Fitting an antibody to the cysteine protease Prp

How can one binder cover exposed hydrophobic side chains and still satisfy the acidic and polar groups beside them? That is the problem posed by this site on the ribosomal processing cysteine protease Prp from Cohnella, where burying nonpolar surface must be balanced against stripping water from charges. All structures and effects here come from computation, and none from experiment.

Target: MVTITIYRGRDDRIKRFSVTGHAMYDDPGKDIVCAGVSAITVGAVNAIEKLTGLVPEADMKSGWLSATAPQSEEAYRNDQVQLLLEGMIVGLESIVEQYRKHVKIKHALAKEGG

Starting antibody Fv: VH: QVQLQQSGADLVRPGASVKLSCTASGFEVFYSYIHWVKQRPEQGLEWIGRINSFLGNIKYAPKFQDKATLTADTSSNTAYLQLSSLTSEDTAVYYCGRINKNDSWGQGTTLTVSS VL: DIVMTQSQKLMSTSVGDRVSITCKASQIIVTNLAWYQQKPGQSPKPLIYLASTRHTGVPDRFTGSGSGTDFTLTINNVQSDDLADYFCLQSGILPFTFGAGTKLELK

A model of the two together, with the target as the first chain:
Amino acid sequence: MVTITIYRGRDDRIKRFSVTGHAMYDDPGKDIVCAGVSAITVGAVNAIEKLTGLVPEADMKSGWLSATAPQSEEAYRNDQVQLLLEGMIVGLESIVEQYRKHVKIKHALAKEGG
Amino acid sequence: QVQLQQSGADLVRPGASVKLSCTASGFEVFYSYIHWVKQRPEQGLEWIGRINSFLGNIKYAPKFQDKATLTADTSSNTAYLQLSSLTSEDTAVYYCGRINKNDSWGQGTTLTVSS
Amino acid sequence: DIVMTQSQKLMSTSVGDRVSITCKASQIIVTNLAWYQQKPGQSPKPLIYLASTRHTGVPDRFTGSGSGTDFTLTINNVQSDDLADYFCLQSGILPFTFGAGTKLELK
Repeated sequence: MVTITIYRGRDDRIKRFSVTGHAMYDDPGKDIVCAGVSAITVGAVNAIEKLTGLVPEADMKSGWLSATAPQSEEAYRNDQVQLLLEGMIVGLESIVEQYRKHVKIKHALAKEGG
Repeated sequence: QVQLQQSGADLVRPGASVKLSCTASGFEVFYSYIHWVKQRPEQGLEWIGRINSFLGNIKYAPKFQDKATLTADTSSNTAYLQLSSLTSEDTAVYYCGRINKNDSWGQGTTLTVSS
Repeated sequence: DIVMTQSQKLMSTSVGDRVSITCKASQIIVTNLAWYQQKPGQSPKPLIYLASTRHTGVPDRFTGSGSGTDFTLTINNVQSDDLADYFCLQSGILPFTFGAGTKLELK
């Protein structure tokens, strides 16, 4: 079971996300769900950095990815980050619709200041 | 125990290329951002760039874009910095490392570019 | 490129003193700032990350503060072992950039 957790603040903005339960490199080609989730989430991290210039804080290891939405003094840049993250979620929802037994999206409240 | 072991001091001629190595133990290079930093007494510390192999993400500071090439080899858990078209300005100590939460630095490699 | 300015290149102090070393960013970097200690012939040693979070093993007398553009490393009860170069690093906006450093020496 691959689990994506989306952490939102009280303002409903995405603060962080995590992905658990997948290990694409050591489990050869049997799990198209893991490949799809990895492509979408890794793509989103790279897209934020390239398209907004803001550096997400990201941690990763086999079967686990966590990324924190970066912040700017410019509200415009923060809105771009949110759009890219919402686009990521839409992509992930398409996978969940087809593979409900193998992947789920959870929503949680992000911890303020820490 | 986390360690980054860098290759030994090197003396090279102007115009040549060199490849510096940084071998990790206690963590996997493949999943890490590995940074490279240049240090000279009068110029201080300069960030060269970073590589993360899992993300497929390599970034260079603009002044090193045409000087440096970052690579990594997962099987040997080693990151590399290649410097091309060497000049006396490339004489420095070079560090590899991780920053912030998992901060760790190698011992540094002294590169001397001399006729 | 974001310029990180450490306005004092050299600070003289005595054992037991309280010292504040400053670092100013040319643009807002929120809290993406780290502090390092370096002694001659050694690699940089991490002290603080995210402006105020102390790395494991760093004594409580080292305190980081600030956000936005103005950051301070405070050393309370300076010890002889604290005599070194101190510099900041910003990691919020590429390319990452270092301050030029502040040398702390004994009076």

Numbering runs sequentially along each chain, without a standard antibody scheme. The heavy chain faces a target helix bearing Val42, Val45, Asn46 and Glu49, and a strand running from Glu57 to Lys61. The light chain meets target loops around Val55 and Glu73. Each variant is made from, and compared with, the best design so far, called the template.

What follows from heavy Phe30→Asp and Leu55→Asp? Prediction: the variant scores far below the template. Leu55, in CDR-H2, rests on target Val42, Val45 and Met60 and makes a backbone hydrogen bond to Asn46, while Phe30 has no stable contact. No reliable complex emerges, plausibly because a carboxylate is costly to bury in that hydrophobic patch.

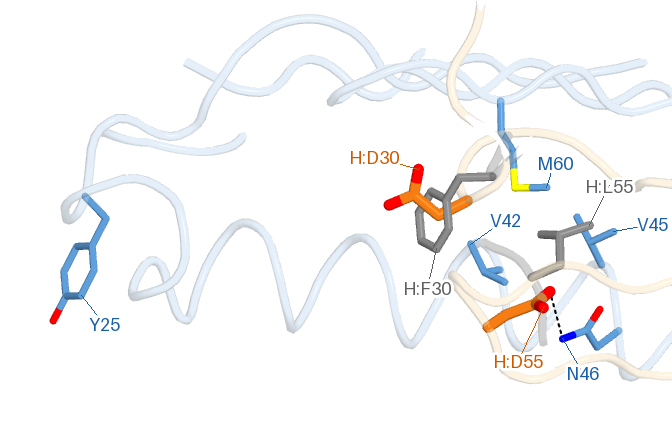
Heavy Leu55→Asp and Phe30→Asp with target Val42, Val45 and Met60; old side chains are gray, new ones orange and target residues blue. Only one of the repeated predictions is pictured each time, with dashes for its possible hydrogen bonds; a bond that most other predictions lack is treated as absent in the text.

What does heavy Phe54→Tyr do? Prediction: the variant is predicted to bind better and becomes the template. Both rings lie against target Val42 and Met60. The hydroxyl may suit the patch's edge, but the unchanged contacts do not explain the gain.

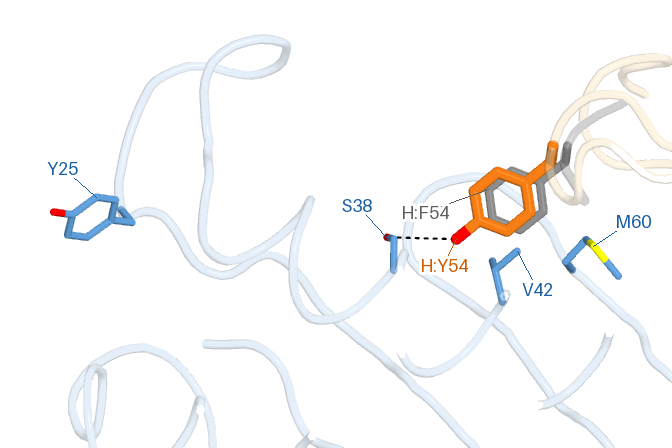
Heavy Phe54→Tyr with target Ser38, Val42 and Met60.

How do heavy Asn57→Arg and Asn100→Asp fare? Prediction: the effect is strongly negative. Arg57 trades hydrogen bonds to target Asn46 and Glu49 for packing on the former and a salt bridge to the latter, while heavy Lys59 loses its bridge to Glu49. In CDR-H3, Asn100 only grazes target Glu57, whereas Asp100 sits near target Asp59 and probably repels it.

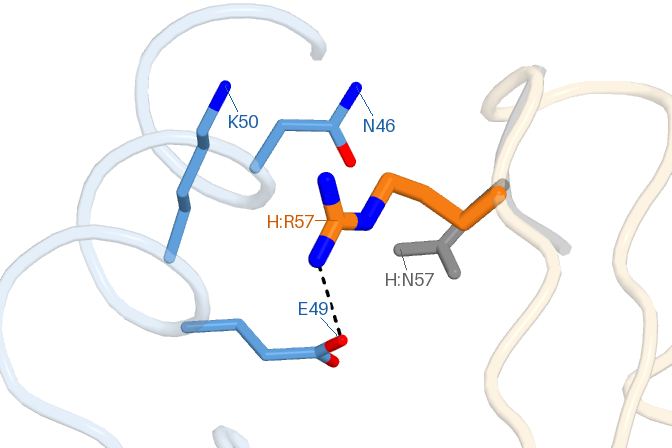
Heavy Asn57→Arg with target Asn46, Glu49 and Lys50.

What about heavy Asn52→Leu? Prediction: this substitution is strongly deleterious. Asn52 just brushes target Met60, yet leucine leaves the binding mode uncertain. So little contact cannot explain the loss; leucine's shape may disturb CDR-H2.

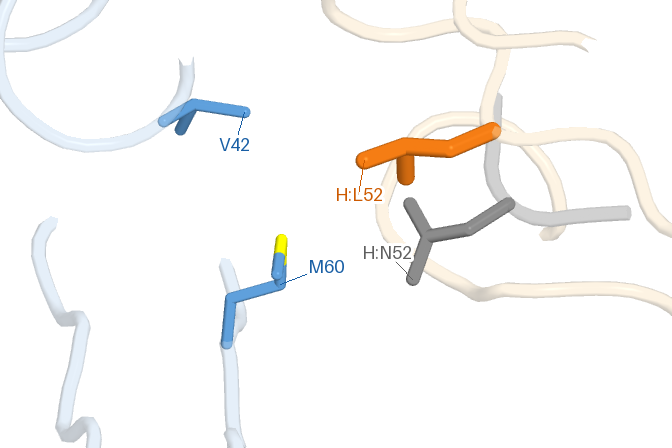
Heavy Asn52→Leu with target Val42 and Met60.

What happens when heavy Leu55→Asp accompanies Asn102→His? Prediction: the variant scores far below the template. Leucine's packing on target Val42 and Met60 and asparagine's hydrogen bond to Asp59 give way to an unreliable complex. Asp55 is again suspect, though it is never tested alone.

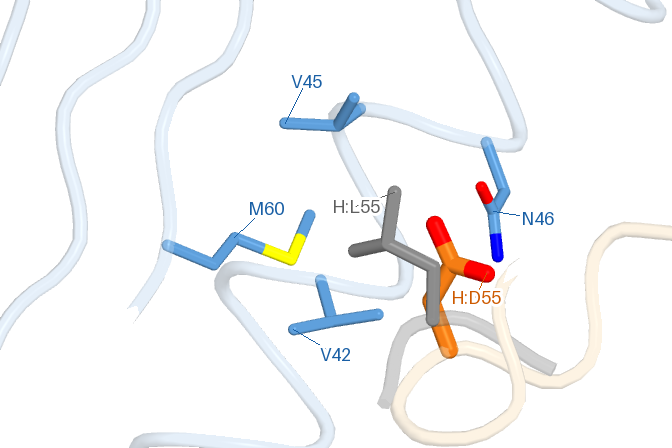
Heavy Leu55→Asp with target Val42, Val45, Asn46 and Met60.

What comes of heavy Tyr54→Gly with light Ile28→Thr and Phe96→Met? Prediction: the variant is expected to bind much worse. The original residues cover target Val42 and Met60, Glu73, and Val55, respectively, and no dependable arrangement replaces them. Deleting the Tyr54 ring is a plausible cause, but the three effects cannot be separated.

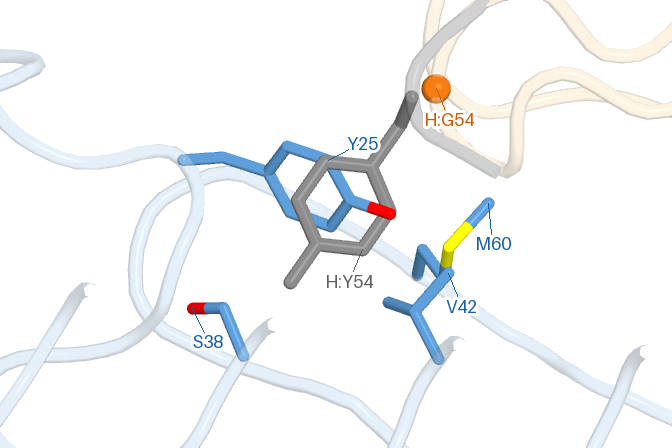
Heavy Tyr54→Gly with target Ser38, Val42 and Met60.

How does the template respond to heavy Tyr31→Asp and Leu55→Gly? Prediction: the effect is large and negative, with no settled binding mode. Tyr31, in CDR-H1, lies across target Met60, Lys61 and Ser62. Both substitutions remove cover from Met60, which probably undermines the hydrophobic center of the interface.

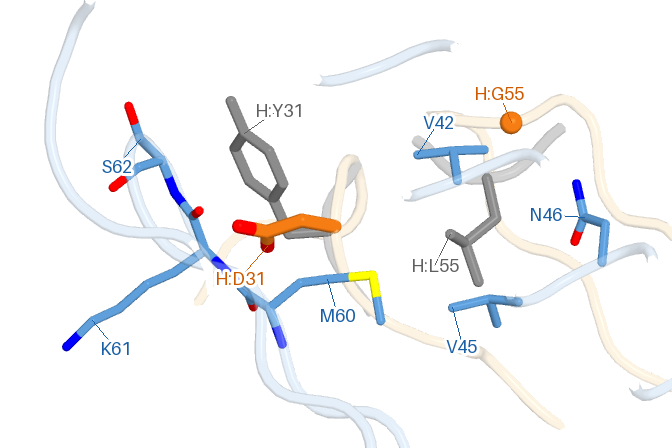
Heavy Leu55→Gly and Tyr31→Asp, overlaid on the earlier design's pose, with target Val42, Met60, Lys61 and Ser62.

What do heavy Asn52→Ile and light Leu94→Tyr achieve? Prediction: the pair is roughly neutral, and the template stays. Ile52 and heavy Tyr33 now pack against target Met60, and Tyr94 keeps leucine's contacts with Glu49 and Val55 while adding a hydrogen bond to Glu49. Losing the heavy Lys59 salt bridge and the backbone bond from light Gly92 to target Val55 may offset these gains. Position 52 can evidently hold a hydrophobic residue, at least in this combination.

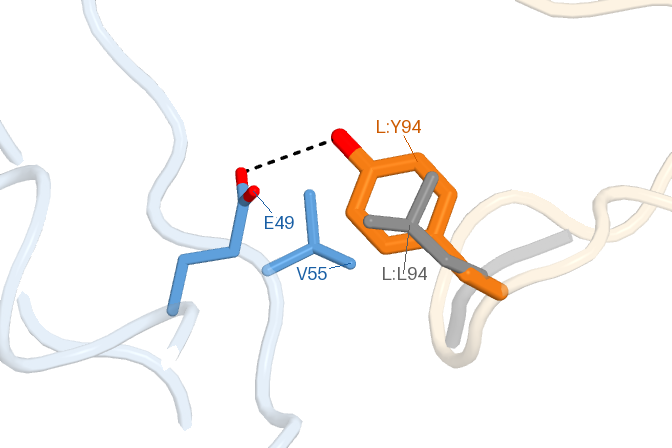
Light Leu94→Tyr with target Glu49 and Val55.

What results from heavy Tyr31→Met, Arg50→Tyr and Tyr54→His? Prediction: the combination is strongly deleterious. It replaces both tyrosines on target Met60 and removes the arginine that pairs with Glu49. The complex becomes too uncertain to show which loss matters most.

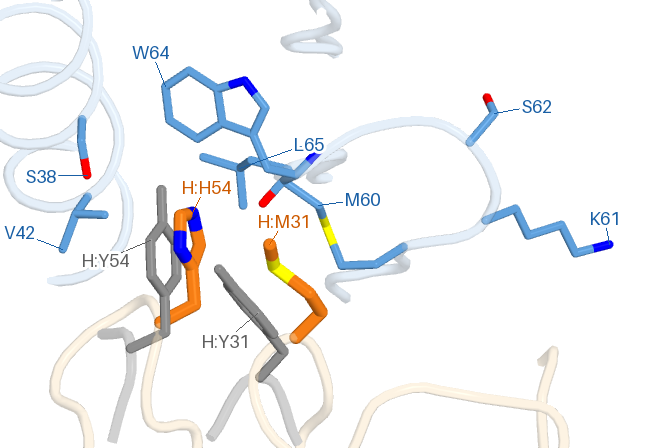
Heavy Tyr54→His and Tyr31→Met with target Val42, Met60, Lys61 and Ser62.

How do heavy Asn57→Ala and light Ile93→Ala compare with the template? Prediction: the variant scores far below it. Ala57 cannot hydrogen bond to target Asn46 or Glu49, and the heavy Lys59 salt bridge disappears. Light position 93 skims target Gly53 and Val55 either way, while light Val30 gains packing on Gln71. The polar losses may contribute, but neither substitution is isolated.

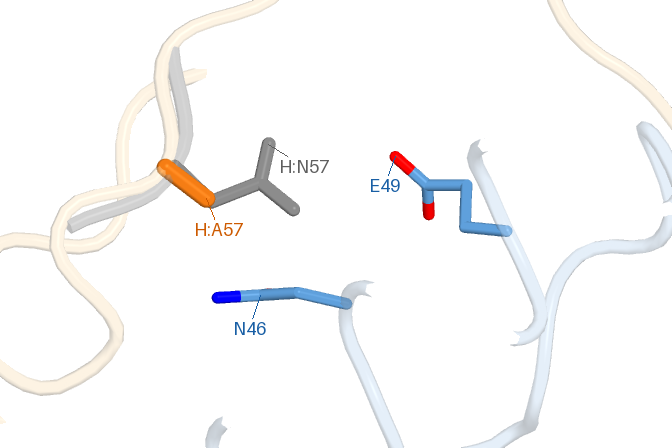
Heavy Asn57→Ala with target Asn46 and Glu49.

What is the effect of heavy Tyr31→Leu and Tyr33→Arg? Prediction: the variant is expected to bind far worse, and its placement is unreliable. Leucine lacks the flat ring that spans target Met60 to Ser62. Arginine puts a charge where Tyr33 lightly meets the nonpolar target residues Val45, Ala58 and Met60. Either could be responsible.

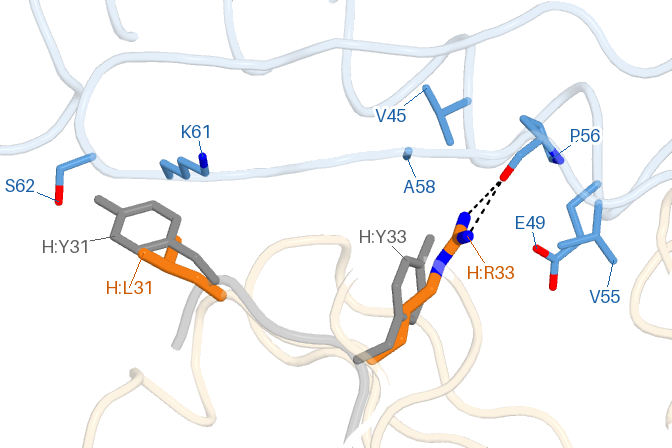
Heavy Tyr31→Leu and Tyr33→Arg with target Val45, Ala58, Lys61 and Ser62.

What follows from heavy Asn57→Thr with light Ile28→Tyr and Val30→Thr? Prediction: the effect is positive, and all three enter the template. In CDR-L1, Tyr28 extends the contact with target Glu73 to Ser72, and Thr30 settles against Gln71, which valine only grazes. Hydroxyl-bearing side chains plausibly suit this polar loop. Thr57 hardly reaches target Asn46, so the Asn57 hydrogen bonds are dispensable in this setting.

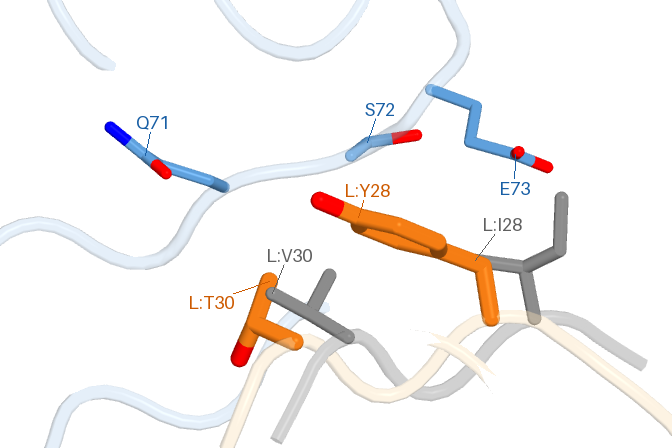
Light Ile28→Tyr and Val30→Thr with target Gln71, Ser72 and Glu73.

How do heavy Tyr31→Arg and Lys101→Arg score? Prediction: far below the template. Arg31 keeps contact with target Met60 but loses Lys61 and Ser62, while position 101 remains in marginal contact with Asp59. The smaller footprint at position 31 is the likelier cause.

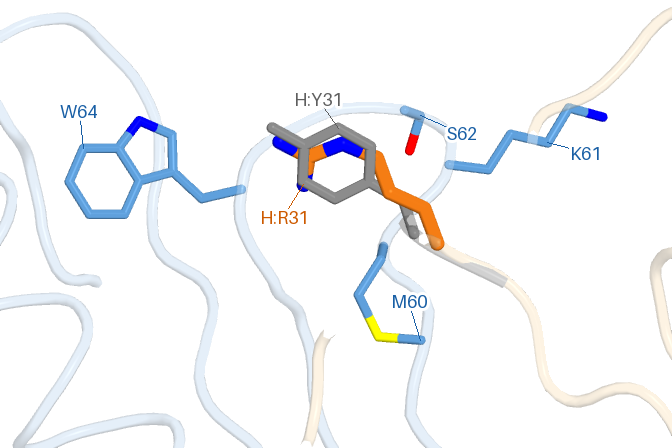
Heavy Tyr31→Arg with target Met60, Lys61 and Ser62.

What do light Gly92→Leu and Phe96→Ile do in CDR-L3? Prediction: the pair is beneficial and is carried forward. Leu92 keeps the backbone hydrogen bond to target Val55 and adds packing on Leu54. Light Ile93 also reaches Leu54, and heavy Leu55 regains target Val45. This burial apparently outweighs the loss of position 96's contact with Val55, the heavy Lys59 salt bridge and light Leu94's packing on Glu49.

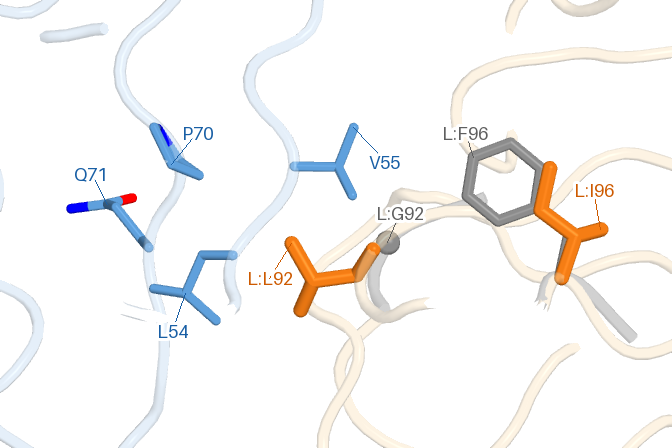
Light Gly92→Leu and Phe96→Ile with target Leu54, Val55 and Pro70.

What if heavy Tyr54→Phe, light Thr30→Val and light Leu92→Gly restore three starting residues? Prediction: the effect is strongly negative. Phe54 and Val30 keep the same target partners, and Gly92 keeps its backbone bond, but light positions 92 and 93 both release target Leu54. That points to the value of covering Leu54, although reversing the favorable Tyr54 substitution probably also costs something.

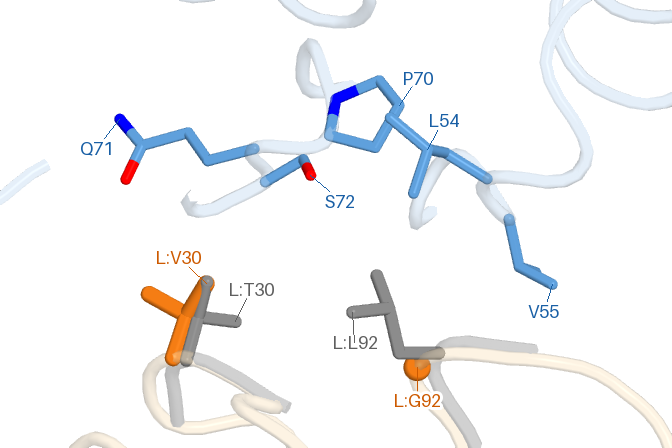
Light Leu92→Gly and Thr30→Val with target Leu54, Val55 and Gln71.

What comes of heavy Lys59→Glu with light Thr30→Phe and Ile93→Leu? Prediction: the variant scores far below the template, with no trustworthy complex. Glu59 could repel target Glu49, which lysine brushes. Phe30 may crowd target Gln71, and Leu93 may fit Leu54 differently from isoleucine.

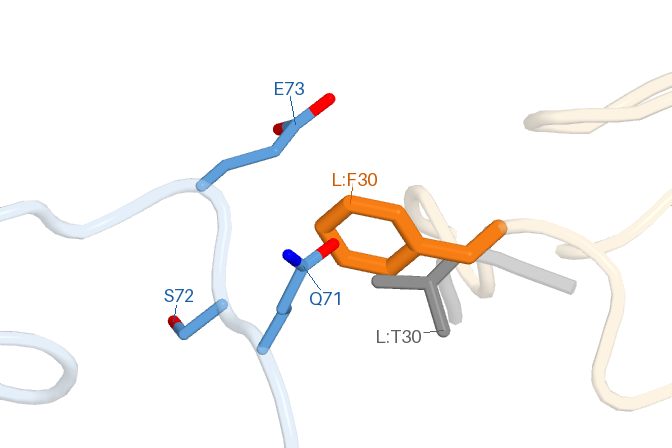
Light Thr30→Phe with target Gln71, Ser72 and Glu73.

How do heavy Arg50→His and light Leu92→Ile fare? Prediction: the variant is expected to bind much worse. His50 loses the salt bridge to target Glu49, though heavy Lys59 forms one instead. Ile92 keeps the backbone bond but misses target Leu54, perhaps because it branches closer to the backbone. Heavy Tyr33 and Leu55 also lose packing on target Met60 and Val45, respectively.

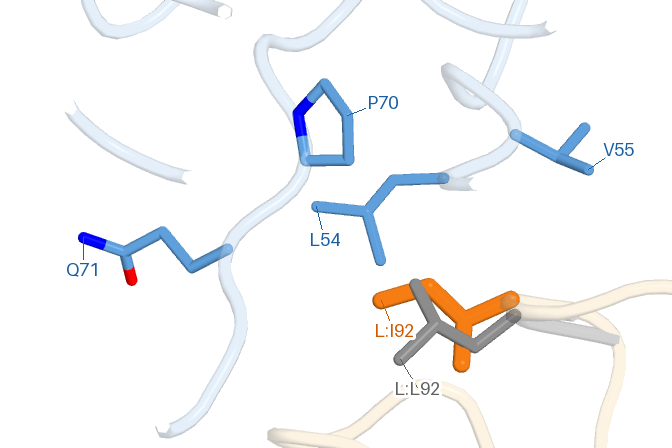
Light Leu92→Ile with target Leu54, Val55 and Pro70.

The best design carries heavy Phe54→Tyr and Asn57→Thr with light Ile28→Tyr, Val30→Thr, Gly92→Leu and Phe96→Ile. It scores far above the start, and its interface is modelled with confidence.

Final design: VH: QVQLQQSGADLVRPGASVKLSCTASGFEVFYSYIHWVKQRPEQGLEWIGRINSYLGTIKYAPKFQDKATLTADTSSNTAYLQLSSLTSEDTAVYYCGRINKNDSWGQGTTLTVSS VL: DIVMTQSQKLMSTSVGDRVSITCKASQYITTNLAWYQQKPGQSPKPLIYLASTRHTGVPDRFTGSGSGTDFTLTINNVQSDDLADYFCLQSLILPITFGAGTKLELK

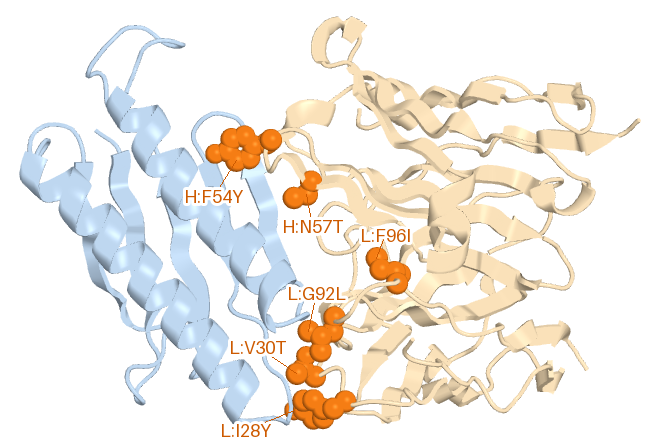
The final complex, with the target pale blue, the binder pale orange and side chains differing from the start as orange spheres.

The predictions favor aromatic and aliphatic cover for target Val42, Val45 and Met60, supplied by heavy Tyr31, Tyr33, Tyr54 and Leu55. They favor a second hydrophobic patch, light Leu92, Ile93 and Leu94, on target Leu54 and Val55, with a backbone hydrogen bond from position 92. Around these patches, heavy Arg50 pairs with target Glu49, heavy Asn100 and Asn102 hydrogen bond to Glu57 and Asp59, and light Tyr28 and Thr30 meet the polar loop from Gln71 to Glu73.

Although most substitutions are tested only in combination, the predictions argue against charge or glycine in the hydrophobic patches, replacing heavy Tyr31 or Arg50, and adding acids near the target's carboxylates. They also favor attention to shape, since hydrophobicity alone does not secure a good result at heavy position 52 or light position 92.